Edits to a minibinder against an HTH lysR-type domain-containing protein

The target was an HTH lysR-type domain-containing protein: MNLARFDLVTLGLFVAVARLGSISAGARQSHLAVAAASKRISDLEAAVGAPLLYRHAAGVELTEAGQACFRHAVGILQDVERMAGALSDFAAGTRGLVRVWANTSSITQFLADDLAAFMLANPAIRIALEEQDSGDIVAALRENRADLGIFAAGTPCEGLQSFDYREDDLALVTPRGHPLAGRKQVHFADAVDFDFVSLPPGTSLAAQLVDESLRLGKPLRLRIQVRSFEAVCRMVASGLGVGVLPRIAAQSHVSSLPGAGLALVALQDGWAHRRLLVGVRDPDALTSSARLLMTHLLGNPAAL

The starting minibinder was: MSEKEEEVEALAWQFAVVLARRGLRFSYEKLGSFEDPDDLYRYAVKSAEENGIVFTEREARLLRTLARAVERRRR

The predicted pose of the binder on its target:
Amino acid sequence: MNLARFDLVTLGLFVAVARLGSISAGARQSHLAVAAASKRISDLEAAVGAPLLYRHAAGVELTEAGQACFRHAVGILQDVERMAGALSDFAAGTRGLVRVWANTSSITQFLADDLAAFMLANPAIRIALEEQDSGDIVAALRENRADLGIFAAGTPCEGLQSFDYREDDLALVTPRGHPLAGRKQVHFADAVDFDFVSLPPGTSLAAQLVDESLRLGKPLRLRIQVRSFEAVCRMVASGLGVGVLPRIAAQSHVSSLPGAGLALVALQDGWAHRRLLVGVRDPDALTSSARLLMTHLLGNPAAL
Amino acid sequence: MSEKEEEVEALAWQFAVVLARRGLRFSYEKLGSFEDPDDLYRYAVKSAEENGIVFTEREARLLRTLARAVERRRR
Repeated sequence: MNLARFDLVTLGLFVAVARLGSISAGARQSHLAVAAASKRISDLEAAVGAPLLYRHAAGVELTEAGQACFRHAVGILQDVERMAGALSDFAAGTRGLVRVWANTSSITQFLADDLAAFMLANPAIRIALEEQDSGDIVAALRENRADLGIFAAGTPCEGLQSFDYREDDLALVTPRGHPLAGRKQVHFADAVDFDFVSLPPGTSLAAQLVDESLRLGKPLRLRIQVRSFEAVCRMVASGLGVGVLPRIAAQSHVSSLPGAGLALVALQDGWAHRRLLVGVRDPDALTSSARLLMTHLLGNPAAL
Repeated sequence: MSEKEEEVEALAWQFAVVLARRGLRFSYEKLGSFEDPDDLYRYAVKSAEENGIVFTEREARLLRTLARAVERRRR
């Protein structure tokens, strides 16, 4: 068997082709012309002496030999990443880029301050921050498009390792004179019959509220849809309805909207007590810079 | 806005939120704009088919509920 055909570019391409179900999609992800990608796959199959893919009009699927090749290729590529991570410690003065994907709740409440402190302490490290929904963050981690992800607990994250970052409780926001405003806490059921100001479809918060309203048999009465926590607070302060937001994010707006007046009311519902997680594909494969950031975010990552 | 229009808008937004998890991005204003519930059904089903999605039982019930509200508003 010619092992020269098992080079890392070819193995990375094969894994991409298998995951995406298409040679052309795998070629694009691997930054190869489609013809070059097809030749690399064919040369790999010739070296094995067996087909690795079933090819059909809709794309490709793995053969039994292809499944074995895939499992081993994934392991080899992981070991290369772990080696690169380990070697980054020997590059004195490393000026790494750390790719961070995070959801809106984490960025607005915790991560901006945490990143600012980290970057002041580590001026040679650059951070590329992407704001995305939790599901897209998990996908990006799996696909090695991000080094670290911060996302909501409860997001399916099979194949990743995750660690507790912060607690993120939801609260009801109301106008100050609202019937519910004087209560220390309420159930969501107490609020569901009022007009709502909410975030758009595609946000995890909107999805949560719809799930709970369906469990109650009462669709939410949407008064207006807005795109940010600040806009929710402004519309609620103007009397257009109530909203549900992360408590800490909403609390900053309570103090910055004088005269209009907002009230925060705690939600008793179990689902309102949320956690944010830091996720990684493989903590042993982190670069020196990514590991430093993870250490900072978790407070004591020496225990990783 | 009438109570019937408010009901259609709420149900349309709810349907849009549920389907956004599956990658279907409906405008709730568009969903609520149909006067004929059959046009609403065709629009929703065509959009799902173009994205390779078959509605779950729950999603189909939500669409039926919205369609009935559209019918009530028309009458």

All structures and binding changes here were predicted by computer rather than measured.

Once E6R was introduced, the predicted interaction with the target strengthened. Glu6, in the binder's first helix, had no steady partner, whereas Arg6 formed a salt bridge with target Asp195. That pairing probably outweighed repulsion from the target's nearby Arg221 and Arg223. This mutant became the current lead.

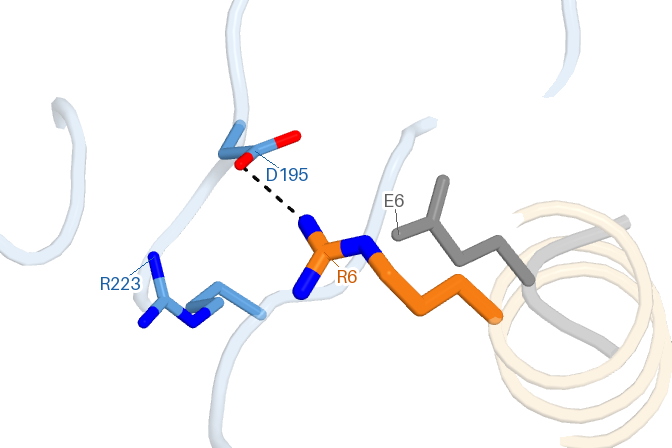
E6R with target Asp195 and Arg223, showing the old side chain in gray, the new one in orange and target residues in blue. Throughout, dashed lines are the polar contacts of just the one model drawn; the text follows the consensus of the predictions, so the two can differ.

In the W13F mutant, predicted binding was weaker than in the current lead. Binder Trp13 had rested against target Ser198, Pro201, Ala206, Val210, Leu220 and Leu222 and hydrogen-bonded to Gln225. The smaller Phe13 lost Ala206 and the hydrogen bond, while binder Gln14 and Leu62 slipped off target Pro219 and Leu214, respectively. Those losses may have mattered in this background, and the edit was set aside.

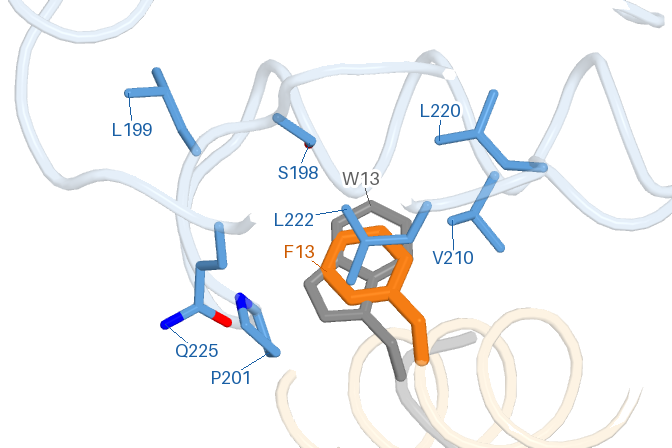
W13F among target Ser198, Pro201, Val210, Leu222 and Gln225.

Modeling suggested that, with A10S and W13F together, the binder gained affinity. Ala10 had leaned on target Arg221, while the Ser10 hydroxyl hydrogen-bonded to the target backbone at Leu220 and Leu222. Phe13 again touched less than tryptophan had. Since W13F alone had hurt, serine made the difference, plausibly by anchoring the first helix to that loop. Both edits were carried forward.

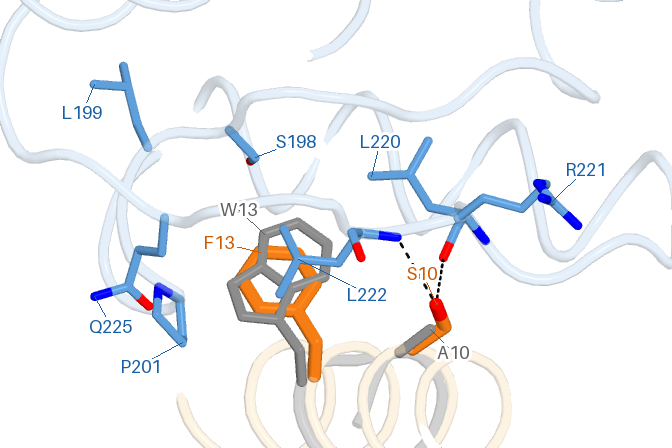
A10S and W13F near target Pro201, Leu220, Arg221 and Leu222.

With R21K and Y28N in place, the computed interaction stayed about the same. Lys21, in the binder's first helix, preserved the salt bridge to target Asp211 and added contact with Ala207. In the second helix, Asn28 traded tyrosine's packing against target Leu222 and Gln225 for contact with Pro201 and a hydrogen bond to Gln225. Some contacts elsewhere disappeared, and neither edit was kept.

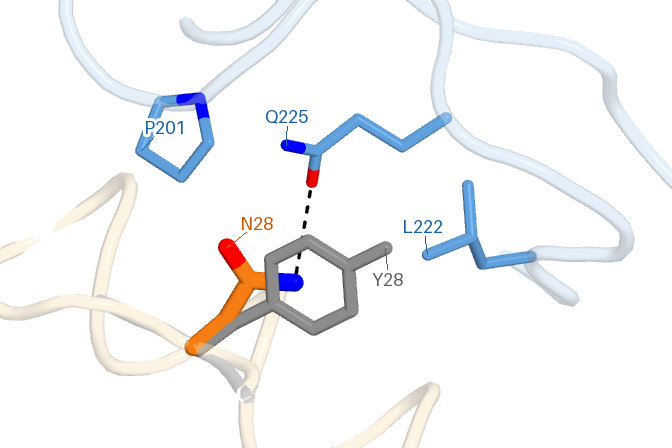
Y28N with target Pro201, Leu222 and Gln225, the old binder overlaid on the new pose.

The V17F mutant was predicted to bind far more weakly than the current lead. Binder Val17 had nestled among target Pro201, Ala206, Ala207 and Val210. The mutant could not be placed reliably, so its contacts were unknown, but a phenyl ring was probably too large for that hollow. Val17 stayed.

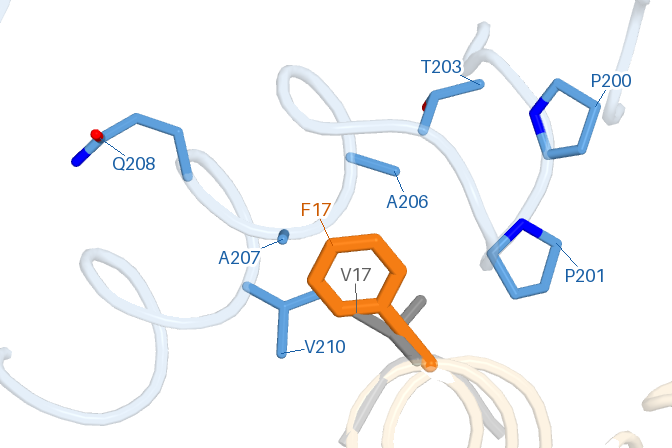
V17F overlaid on the earlier design's pose, with target Pro201, Ala206, Ala207 and Val210.

Upon R21Y, the binder lost much of its modeled affinity. Arg21 had paired with target Asp211, and with tyrosine no trustworthy bound arrangement emerged. A stiff, neutral ring was presumably a poor substitute for a flexible positive side chain facing a carboxylate. The edit was dropped.

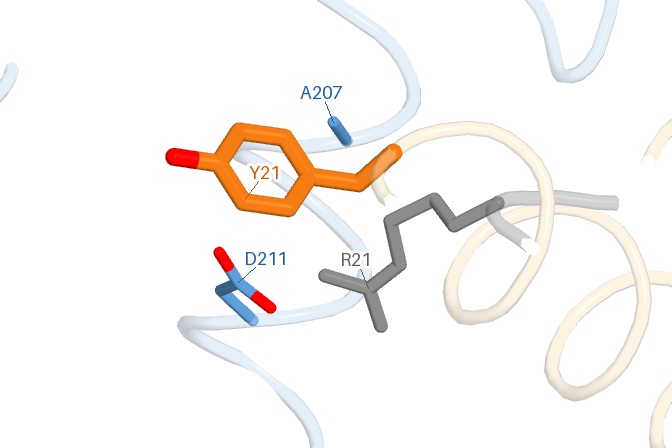
R21Y beside target Ala207 and Asp211.

Once Q14N was made, the predicted interaction strengthened. Binder Gln14 had touched target Leu214 and Pro219, whereas Asn14 sat against Val210, Pro219 and Leu220 and hydrogen-bonded to the Leu220 backbone. The shorter amide may have fitted more comfortably beside this loop. Binder Arg21 also gained contact with target Ala207, and binder Arg58 a salt bridge to target Asp211. This mutant became the current lead.

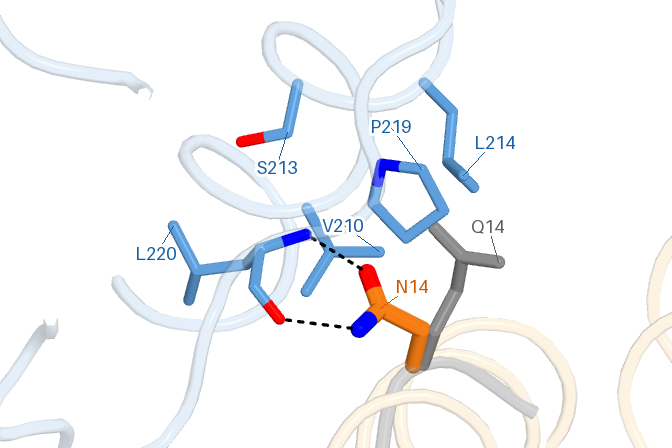
Q14N with target Val210, Leu214, Pro219 and Leu220.

In the mutant carrying N14D and V18Y, computed binding was far weaker, and no dependable complex was obtained. Aspartate could not donate a hydrogen bond to the target's Leu220 backbone as asparagine could. Tyrosine added considerable bulk where binder Val18 had only grazed target Val210 and Leu214. Either edit could have been responsible, and both were discarded.

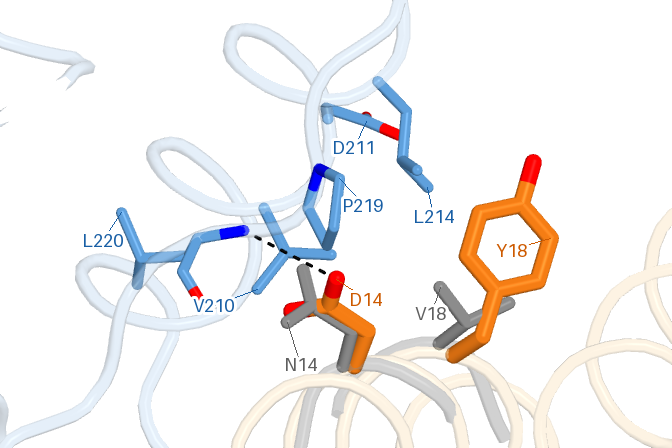
N14D and V18Y near target Val210, Asp211, Leu214 and Leu220.

Modeling suggested a large loss of affinity upon F13Y and R21I. Tyr13 kept phenylalanine's contacts with target Ser198, Pro201 and Leu222 and added a hydrogen bond to the Leu199 backbone. Ile21 still touched target Ala207 but gave up the Asp211 salt bridge. The R21Y result made the missing charge a likely culprit, although this pair did not isolate it. Neither edit was retained.

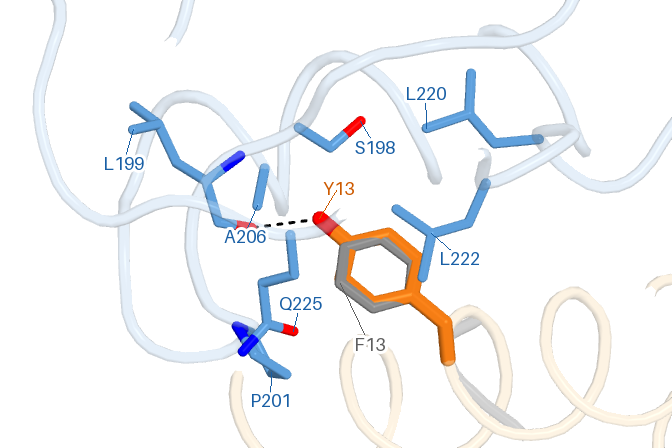
F13Y with target Ser198, Leu199, Pro201 and Leu222.

After L62I was introduced, the predicted interaction weakened. Leu62, in the binder's fourth helix, had pressed against target Leu214, which Ile62 scarcely reached, perhaps because it branches closer to the backbone. Binder Tyr28 also came away from target Leu222 and Gln225. Leucine was kept.

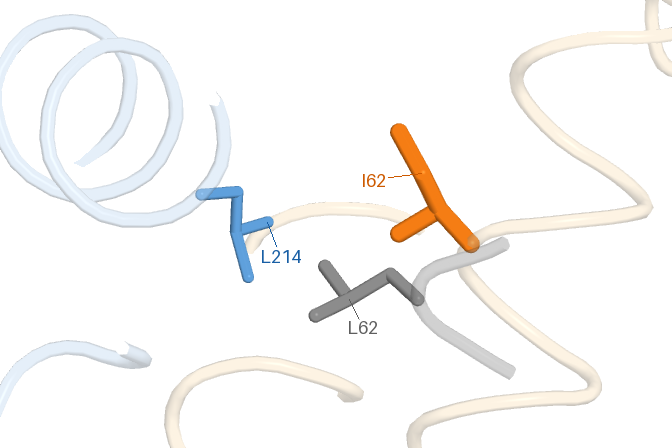
L62I beside target Leu214, the old binder overlaid on the new pose.

The mutant with V18L and R58M was expected to bind about as strongly as the current lead. Leu18 settled against target Val210 and Leu214, which valine had only brushed. In the fourth helix, Met58 exchanged arginine's salt bridge with target Asp211 for contact with Leu214. The added nonpolar packing may have offset the lost charge, or both may have mattered little. Neither edit was adopted.

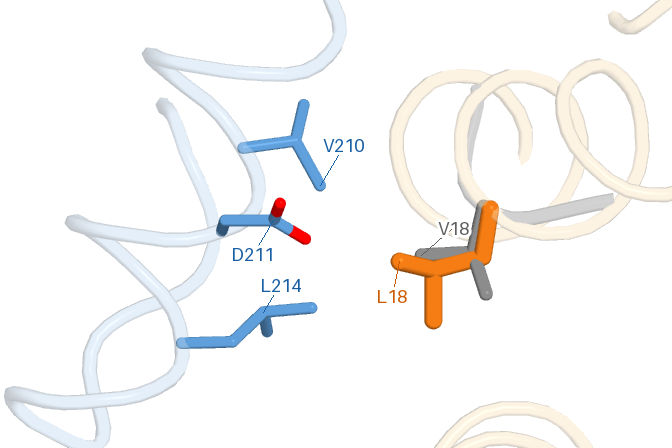
V18L with target Val210, Asp211 and Leu214.

Modeling indicated that, upon S27D and R58M, the binder roughly retained its affinity. Binder loop position 27 had no steady target contact before or after. Met58 again gave up the salt bridge to target Asp211 and this time only skimmed Leu214, suggesting that the Arg58 bridge was dispensable. The current lead stood.

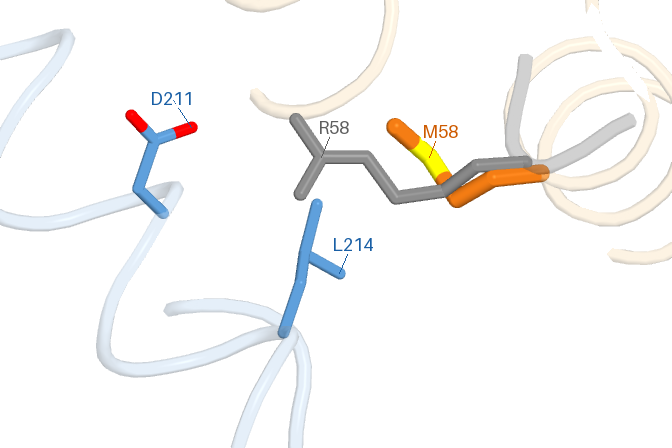
R58M near target Asp211 and Leu214.

Once T65M was introduced, the computed interaction was essentially unaltered. Thr65, in the binder's fourth helix, had no lasting contact, while Met65 reached target Pro219. Binder Arg58 gained contact with target Leu214 but also lay near the like-charged Arg215, possibly cancelling any benefit. The edit was left out.

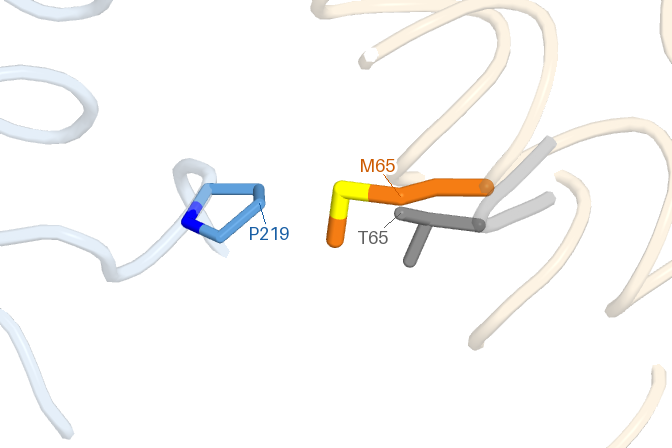
T65M beside target Pro219.

In the mutant combining F13W and N14Q, predicted binding was far weaker than in the current lead. Trp13 regained its broad packing and its hydrogen bond to target Gln225, and Gln14 matched the contacts of Asn14, including the bond to the target's Leu220 backbone. The contacts therefore did not explain the loss. Phe13 and Asn14 stayed.

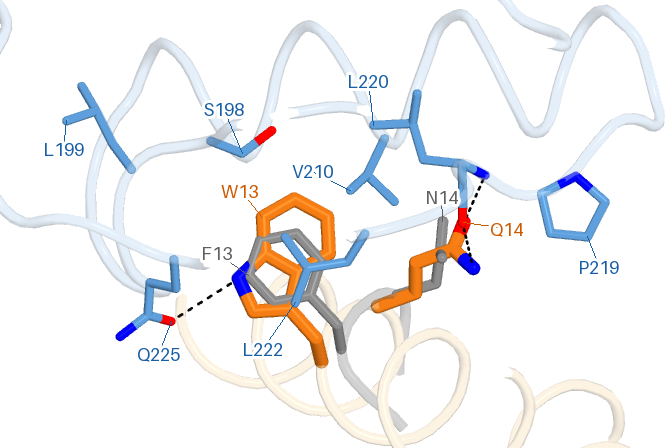
F13W and N14Q among target Ser198, Val210, Pro219, Leu220 and Gln225.

Upon T56N, the binder held about the same modeled affinity. Neither threonine nor asparagine in this binder loop engaged the target steadily, and the edit was not taken up.

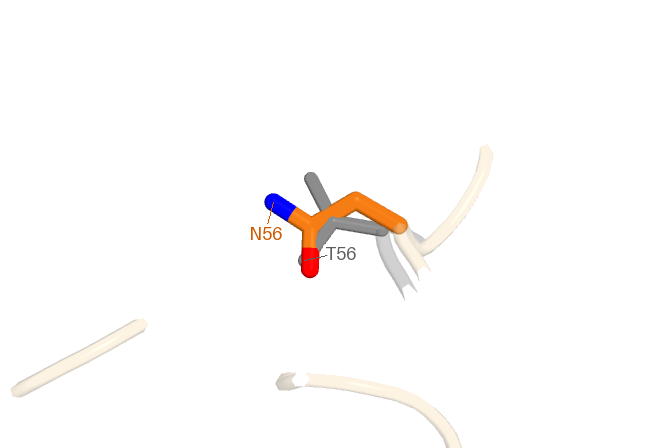
T56N, with no target residue close enough to draw.

With V18L and L19M introduced, the predicted interaction remained much as it was. Leu18 again made fuller contact than valine with target Val210 and Leu214, while binder position 19 stayed out of the interface. Extra packing at position 18 seemed to buy little, and neither edit was kept.

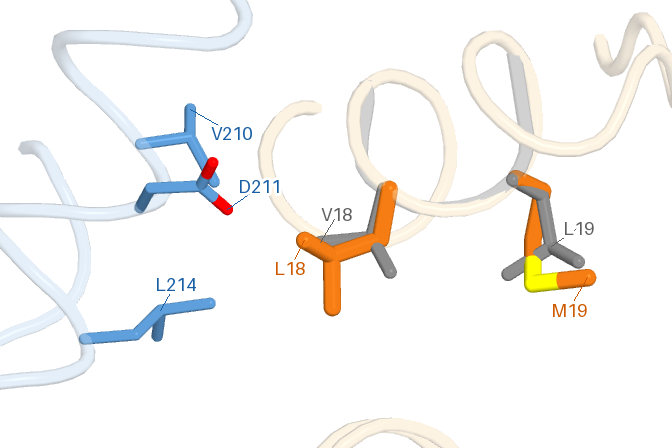
V18L and L19M with target Val210, Asp211 and Leu214.

In the V45T mutant, computed binding was about as strong as in the current lead. This site in the binder's third helix had no steady target contact with either side chain, which probably explained why a hydroxyl made little difference. Val45 remained.

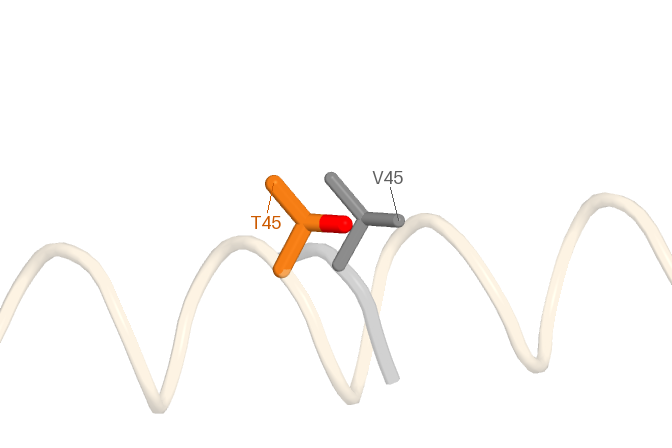
V45T, with no target residue near enough to show.

The best design carried E6R, A10S, W13F and Q14N and was predicted to bind far better than the start: MSEKEREVESLAFNFAVVLARRGLRFSYEKLGSFEDPDDLYRYAVKSAEENGIVFTEREARLLRTLARAVERRRR

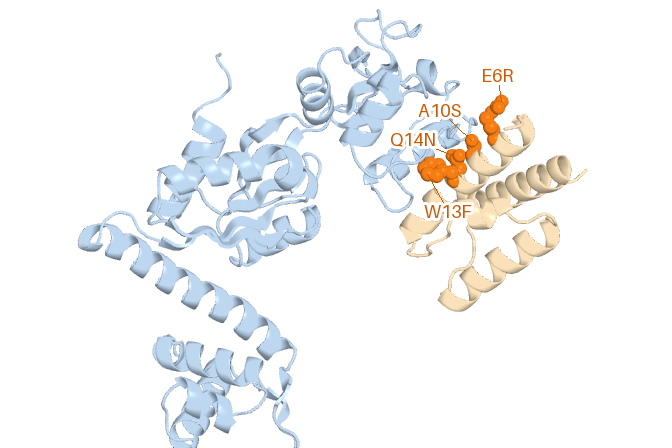
The final complex, with the target pale blue, the binder pale orange and side chains that differ from the start as orange spheres.

The predictions favored a first helix with compact polar side chains, Ser10 and Asn14, hydrogen-bonding to the target backbone at Leu222 and Leu220. Alongside them, they favored Phe13 against target Ser198, Pro201 and Leu222, and a small nonpolar Val17 among target Pro201, Ala206, Ala207 and Val210. Binder position 21 appeared to need a positive charge facing target Asp211, and position 62 did better with leucine against target Leu214. Arginine helped at binder position 6, although its salt bridge was not among the final contacts. Binder Leu11, Ala16, Ala20, Tyr28 and Arg58 completed the interface, and the last two seemed replaceable.

The predictions argued against a bulky ring at binder position 17, a neutral residue at 21, isoleucine at 62, Asp14 combined with Tyr18, and restoring Trp13 and Gln14 together. Mutants with extra nonpolar contact at 18 or 65 showed no predicted gain, so this target seemed to reward well-fitted side chains more than added contact.